The target, a DUF4440 domain-containing protein from Pseudomonadota: MDLAAHLLDLETQLHRQDVRADGIALRRLIAEDFFEFGVSGTVWTREAVIEALRGEAFSMREVSDFRLTLLADDVALVTYRGHRVATPHRPSSDSLRSSIWRLREGRWQMQFHQGTPLL

The starting binder, a nanobody (VHH): QVQLVESGGGLVQAGGSLRLSCGASGTDVSRNVFGWYRQASGKQRELVASITFKGHTEYADSVKGRFTISRDNAKNTVYLQMNSLKPEDTAVYYCKAQKVIDNRLKAYWGQGTQVTVSS

Computed backbone of the complex, before any changes:
Amino acid sequence: MDLAAHLLDLETQLHRQDVRADGIALRRLIAEDFFEFGVSGTVWTREAVIEALRGEAFSMREVSDFRLTLLADDVALVTYRGHRVATPHRPSSDSLRSSIWRLREGRWQMQFHQGTPLL
Amino acid sequence: QVQLVESGGGLVQAGGSLRLSCGASGTDVSRNVFGWYRQASGKQRELVASITFKGHTEYADSVKGRFTISRDNAKNTVYLQMNSLKPEDTAVYYCKAQKVIDNRLKAYWGQGTQVTVSS
């Protein structure tokens, strides 16, 4: 499996309802030194994100315009457009997403994430 | 080059069932993410079901429990089994395949098949 297909799979595993409810799966995918820049300026750590994902109501998500840029042999930038599908209680939304994935000890983990909402 | 051809649409009474097929050529269904979308007259196209290349499925709330996406790798075909159909399921149904090419995600669409559910 080429690296871009592999990282697309890993990125989209984080969108799955069963994975978002599974702290073991999340810690396998998200690096211990992970951080995320939230819209409000809050820096989220791995454990804070895992707790937030557990509490979030599930919605289907679509990925388009996915691109892998290999910054180093062990550092990959993933960018894409994310679409969260509407539910009866929430309208749909679109965002641009970026993630830094890092290869350590034969395993890729997400080290950084940021979403930019689209209007 | 990838081509997708939907079939299996038609007219059915409420409570009935249909199975849509999406035949793929130029790619293996096992190496693509597939989605079924529908577009009712005057509305935006919406994702109703998806299946990853590893076989994970997701469904929109409006169809969960009634629709099932599946694939047959030997026939290179993706299916949407639609049970307990309602008039609000009336739409043109499209299949979409997404494959990573040159570190980017490329999308392919079928021509669509009409499903009409009479009350």

Residues are numbered sequentially along each chain, not by an antibody scheme. The site combined a helix bearing target A4, A5, L8 and D9 with a largely extended stretch from target E62 to L68. The binder's CDR3 loop bridged the two, setting hydrophobic side chains against the helix and hydrogen bonding to the extended backbone. CDR2 reached target M1, D9, R16, F58 and M60, while the binder's framework met target M60 and E62. All structures came from modelling, and every effect on binding was predicted from those modelled interfaces rather than measured.

Each step was compared with the baseline, the best design up to that point. Step 1 made V100I in CDR3, where valine rested against target A4 and A5. Predicted affinity was higher, and the mutation entered the baseline. Isoleucine kept those contacts and also reached target L8 and F66, while binder F53 gained contact with target A5. The extra carbon probably filled hydrophobic space between the helix and the extended stretch.

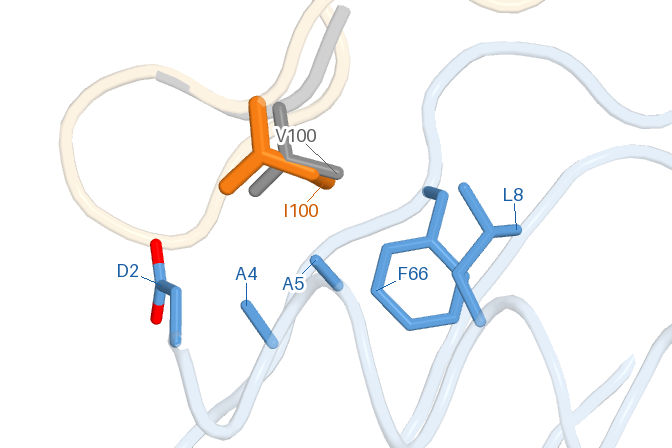
V100I near target A4, A5, L8 and F66, with the old side chain gray, the new one orange and target residues blue. Throughout, dashed lines are the polar contacts of just the one model drawn; a bond that most other predictions lack is treated as absent in the text.

Step 2 tried N103F in CDR3. The asparagine lay against target A4 and L68, and its backbone was hydrogen bonded to that of L68. The variant ranked far worse and was discarded. It could not be placed reliably on the target, so a poor fit of the ring is only a guess.

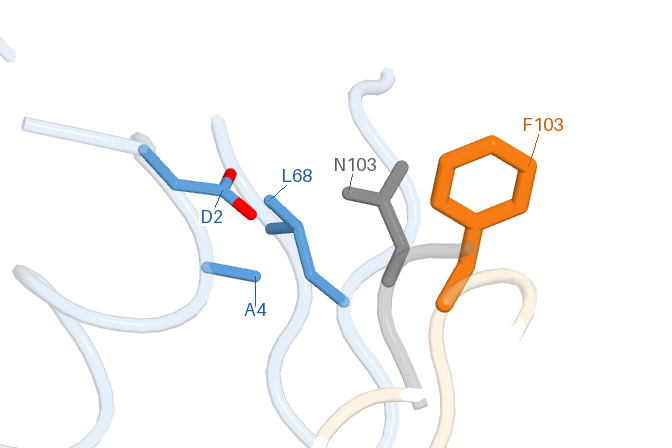
N103F overlaid on the baseline pose, with target D2, A4 and L68.

In step 3, F53M replaced a CDR2 ring that touched target A5 and L8 in the baseline model. Predicted binding was improved, and methionine was kept. It only grazed target A5, but a salt bridge appeared elsewhere, between binder K96 and target E62. A flexible side chain may have let the binder settle differently, though the local contacts did not explain the gain.

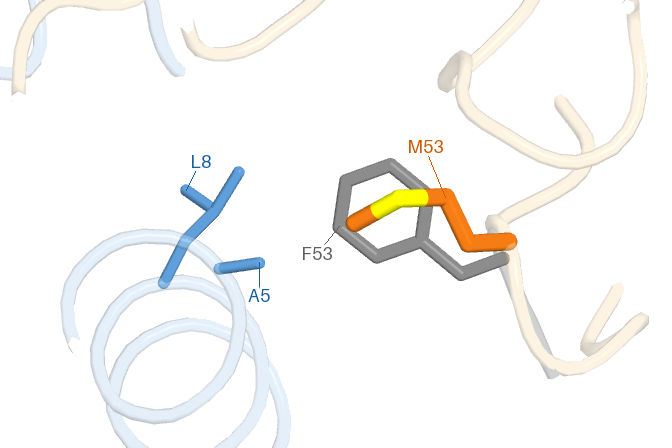
F53M beside target A5 and L8.

Step 4 introduced S50P+N103T. The CDR2 serine brushed target M60, and the asparagine contacted target A4 and L68. The pair was expected to reduce affinity greatly and was dropped. No dependable binding geometry emerged. Proline could have strained its strand, or branched threonine could have disturbed CDR3, but their effects were not separable.

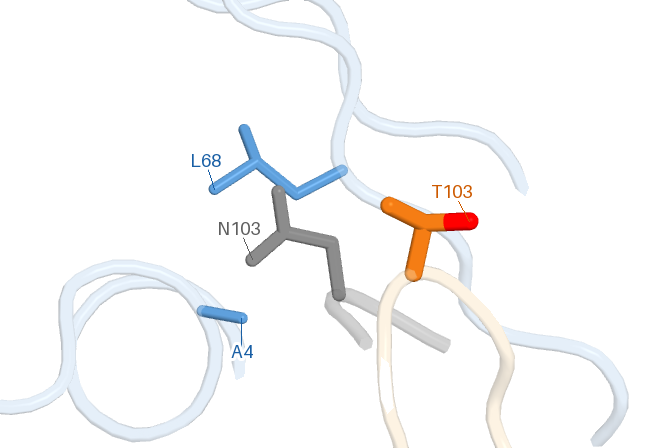
N103T overlaid on the baseline pose, with target A4 and L68.

Step 5 repeated N103F, replacing the asparagine beside target A4 and L68 in a binder that now carried M53. The mutation was again predicted to be very harmful and was rejected. Placement remained uncertain, suggesting that the change in CDR2 had done nothing to accommodate this ring.

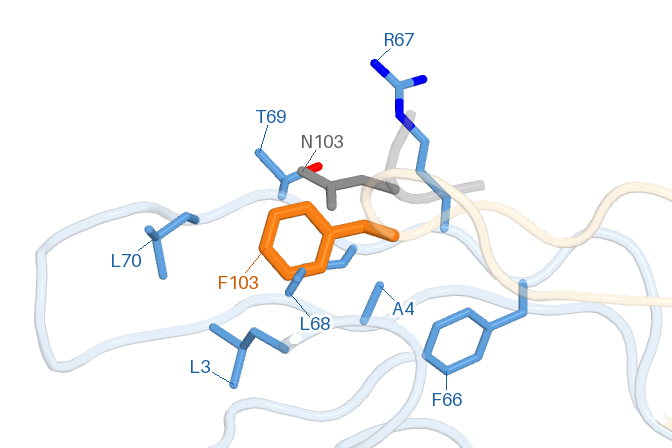
N103F overlaid on the baseline pose, with target A4, F66, R67 and L68.

With N103Y, step 6 put tyrosine where asparagine had met target A4 and L68. Predicted affinity was much lower, and the baseline stood. Tyrosine kept the backbone hydrogen bond and packing with target L68 but lost target A4. The hydrogen bond alone was apparently not enough, and the fit against the helix may have mattered too.

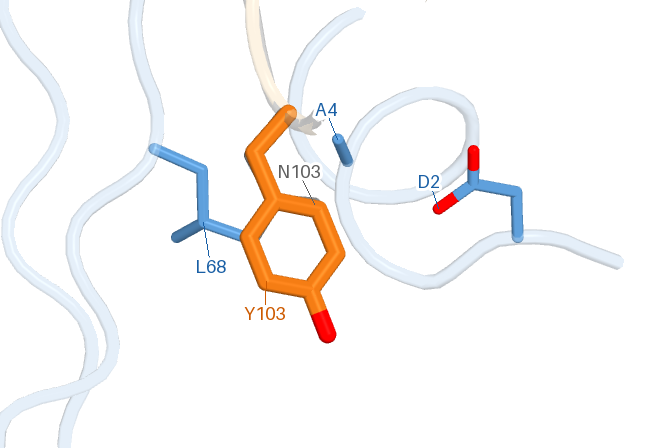
N103Y beside target D2, A4 and L68.

Step 7 made K54L in CDR2, where lysine lay along target D9 and formed a salt bridge with it. This design ranked worse and was set aside. Leucine touched target M1 instead, and the bridge from binder K96 to target E62 also vanished. A hydrophobic contact at the chain's end was probably a poor exchange for paired charges.

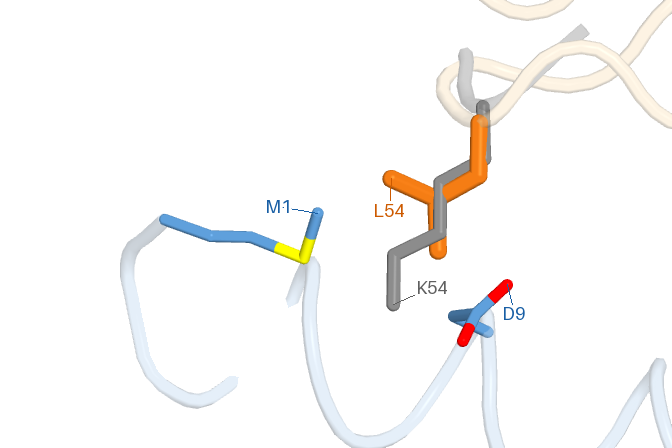
K54L with target M1 and D9.

In step 8, N103E placed an acid at the position adjoining target A4 and L68. Predicted binding was reduced, so asparagine stayed. Glutamate preserved the interactions with target L68, but lost target A4 and came close to the negatively charged target D2. Repulsion plausibly added to the cost of the lost packing.

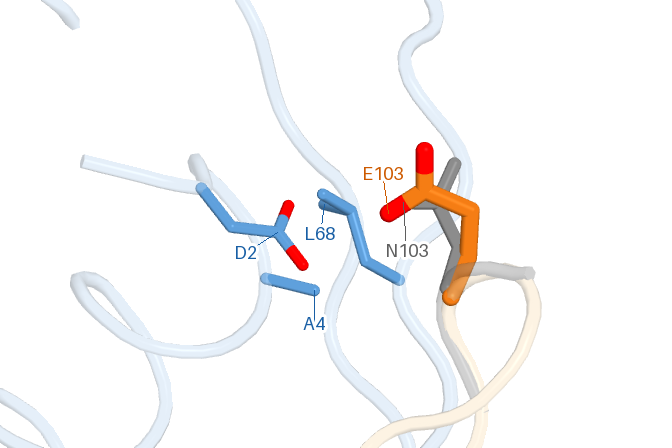
N103E near target D2, A4 and L68.

Step 9 tested V33I in CDR1, where valine had no consistent contact with the target. Predicted binding was essentially unchanged, and the mutation was not adopted. Isoleucine did reach target L8, but binder I100 and L105 already touched that residue, perhaps leaving little surface to bury.

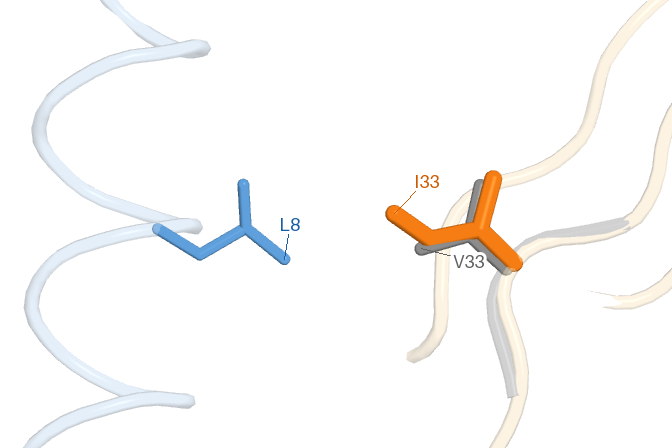
V33I beside target L8.

Step 10, I100W, enlarged the side chain nestled among target A4, A5, L8 and F66. The variant ranked far worse and was discarded. Its model gave no trustworthy contacts. The space that accepted isoleucine was probably too small for a rigid double ring.

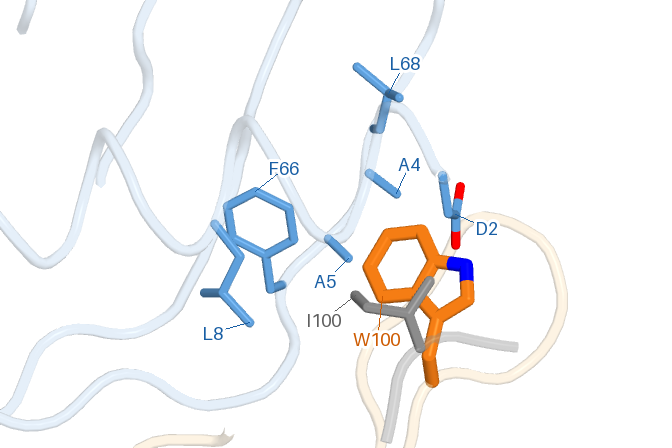
I100W among target A4, A5, L8 and F66.

Step 11 used N103G to remove the side chain lying against target A4 and L68. Predicted affinity was far lower, and the baseline was retained. The backbone hydrogen bond to target L68 survived, but the packing was gone. Glycine readily adopts the turn conformations that asparagine favors, so asparagine probably contributed through its side chain as well as any effect on loop shape.

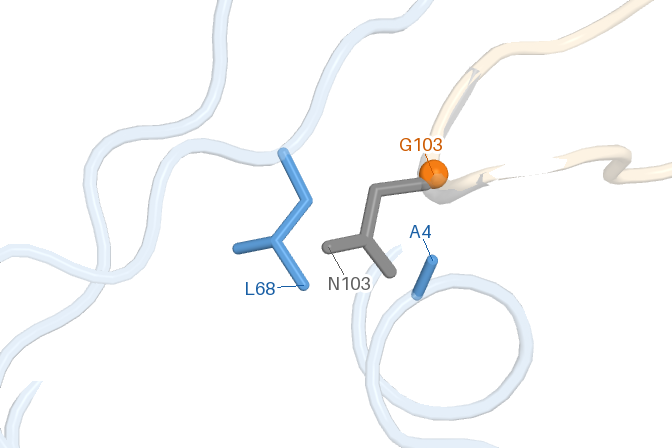
N103G with target A4 and L68.

In step 12, R104W replaced a CDR3 arginine that leaned on target R67 despite their shared positive charge. The mutation was predicted to be harmless but offered no clear gain, and it was not kept. Tryptophan still lay against target R67, while binder K96 lost its salt bridge to target E62. That loss may have offset the relief from repulsion.

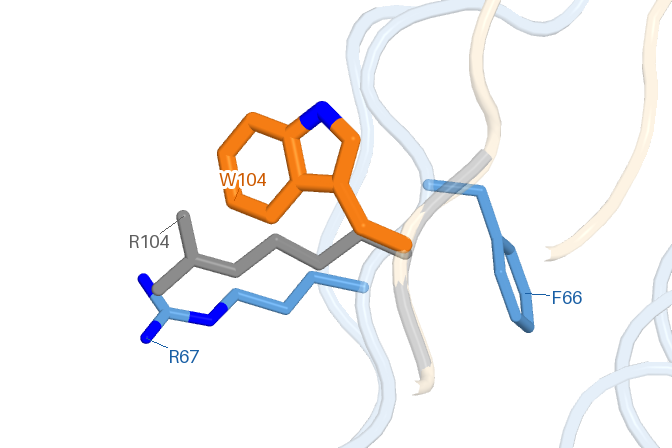
R104W beside target F66 and R67.

Step 13 made L105G in CDR3. Leucine touched target L8 and F66 and shared a backbone hydrogen bond with the latter. The change was expected to reduce affinity sharply and was rejected. The binder no longer had a well-defined position, probably because glycine both removed a hydrophobic anchor and loosened the paired backbone.

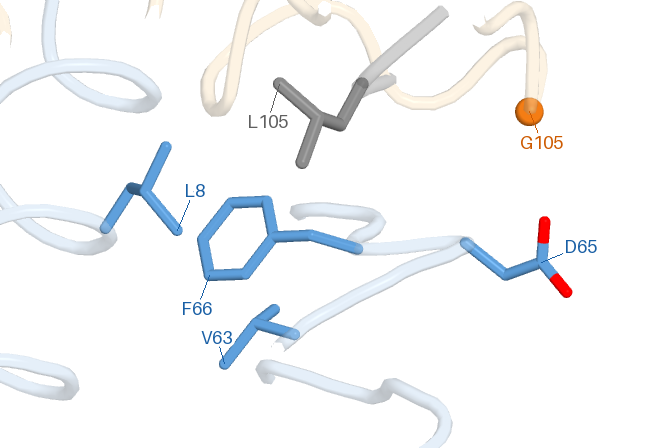
L105G overlaid on the baseline pose, with target L8, V63, D65 and F66.

Step 14 brought Q98W to CDR3, where glutamine formed a hydrogen bond to the backbone of target V63. Predicted binding was greatly reduced, and glutamine stayed. Tryptophan merely skimmed that valine, and although binder L105 gained contact with it, the bridge from binder K96 to target E62 was lost. The target's backbone here seemed to need a well-placed polar partner more than added bulk.

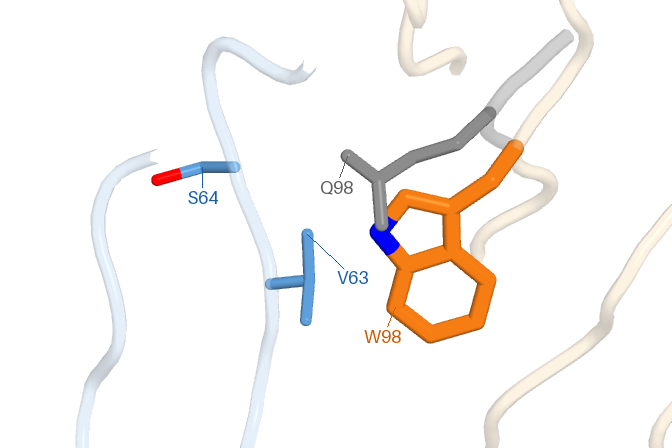
Q98W next to target V63 and S64.

Step 15 combined Y59K+R104N. The CDR2 tyrosine had only marginal contact with target M60, and the arginine lay against target R67. The pair was predicted to be helpful, and both mutations joined the baseline. Lysine remained at the fringe of target M60, while asparagine kept the contact with target R67 without a like charge. Relief from repulsion is a plausible reason, but neutral tryptophan had brought no gain there, and neither new mutation was tested alone.

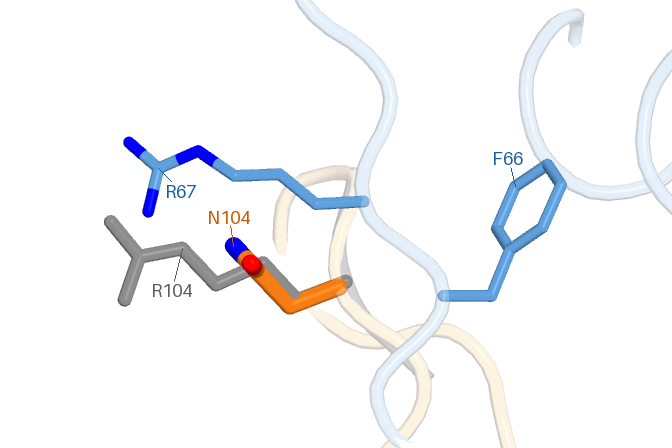
R104N beside target F66 and R67.

Step 16 applied N103E to this new baseline, in which binder N103 still contacted target A4 and L68. The design ranked far worse and was dropped. This time the complex was too uncertain to interpret. Repulsion from target D2 may have recurred, but no contacts explained the larger penalty.

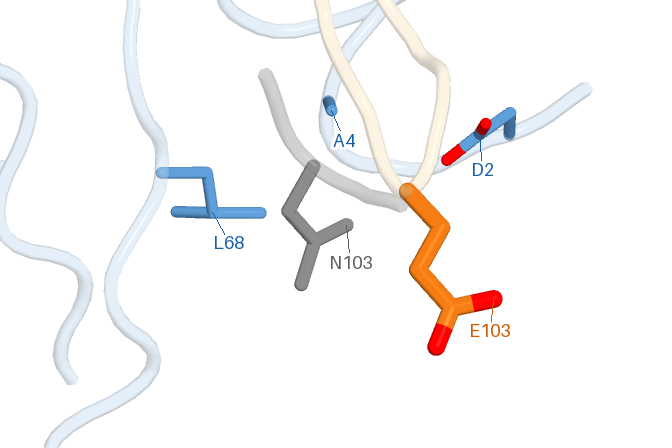
N103E overlaid on the baseline pose, with target D2, A4 and L68.

Step 17 made H56F+I100L. The CDR2 histidine rested on target R16, and isoleucine at this stage touched target A4, A5 and F66. Predicted affinity was about the same, so the baseline stood. Phenylalanine maintained the contact with target R16, and leucine met isoleucine's partners plus target L8. However, packing was lost between binder Y37 and target E62, and between binder M53 and target A5. Small gains and losses may have cancelled.

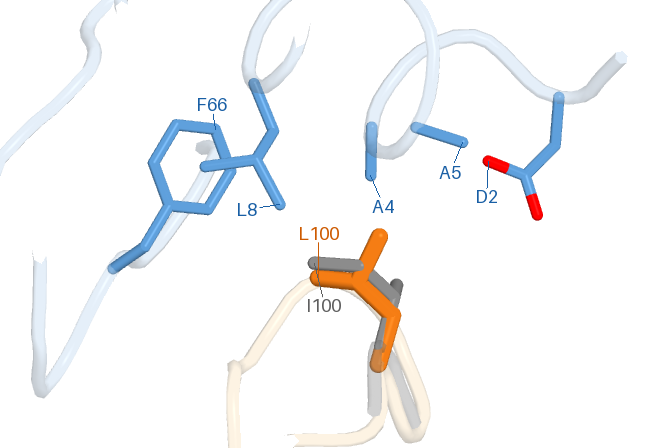
I100L among target A4, A5, L8 and F66.

In step 18, I100Y+L105F replaced the isoleucine touching target A4, A5 and F66 and the leucine touching target L8 and F66. Together they were predicted to be very harmful, and neither was kept. No reliable arrangement of the complex was found. Two rings probably crowded the same hydrophobic patch, although either alone might have been responsible.

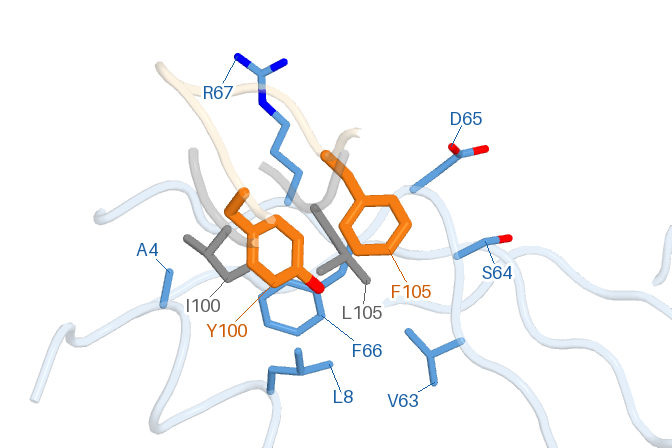
I100Y+L105F overlaid on the baseline pose, with target A4, L8, V63 and F66.

Step 19 introduced K59N+N103I, changing the lysine that grazed target M60 and the asparagine against target A4 and L68. Predicted affinity was much lower, and the pair was rejected. The binder's placement was again unresolved. Earlier results made N103I the likelier cause, but this step did not isolate it.

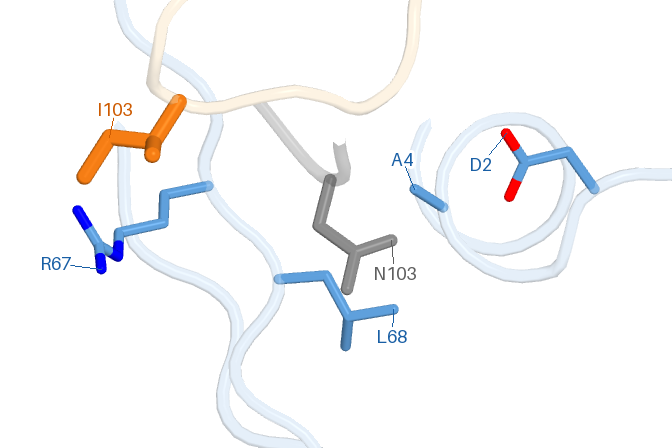
N103I overlaid on the baseline pose, with target D2, A4, R67 and L68.

The best design overall carried F53M+Y59K+V100I+R104N. It ranked far better than the starting binder, and its interface was modelled with confidence.

Its sequence: QVQLVESGGGLVQAGGSLRLSCGASGTDVSRNVFGWYRQASGKQRELVASITMKGHTEKADSVKGRFTISRDNAKNTVYLQMNSLKPEDTAVYYCKAQKIIDNNLKAYWGQGTQVTVSS

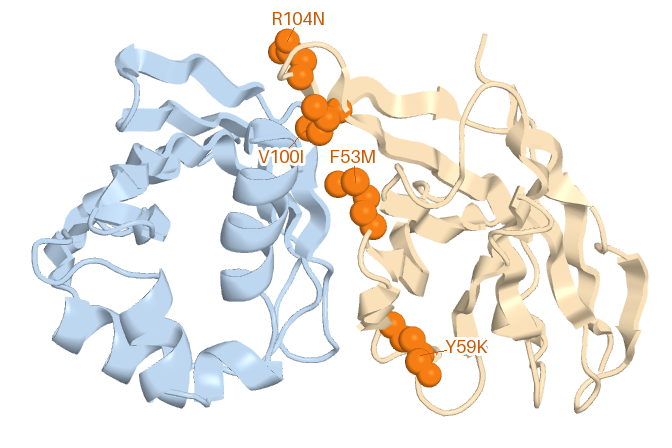
The final complex, with the target pale blue, the binder pale orange and the side chains of F53M+Y59K+V100I+R104N as orange spheres.

Against this target, the predictions favor a CDR3 that pairs with the backbone of target F66 and L68 while packing medium-sized aliphatic side chains between F66 and the helix. At binder position 100, they prefer isoleucine to valine, with leucine tolerated in a double mutant, and at binder position 105 they favor leucine. They also favor two binder amides: Q98, which bonds to the backbone of target V63, and N103, which fits against target A4 and L68. Every variant that replaced binder N103 ranked worse.

Around this core, the favored design sets binder K54 against target D9, and binder Y37 and K96 against target E62. It has methionine rather than phenylalanine at binder position 53, and a neutral N104 facing target R67, though that asparagine's predicted benefit was seen only together with Y59K. The predictions argue against large rings at binder positions 98, 100 and 103, glycine at 103 or 105, an acid near target D2, and loss of the positive charge facing target D9.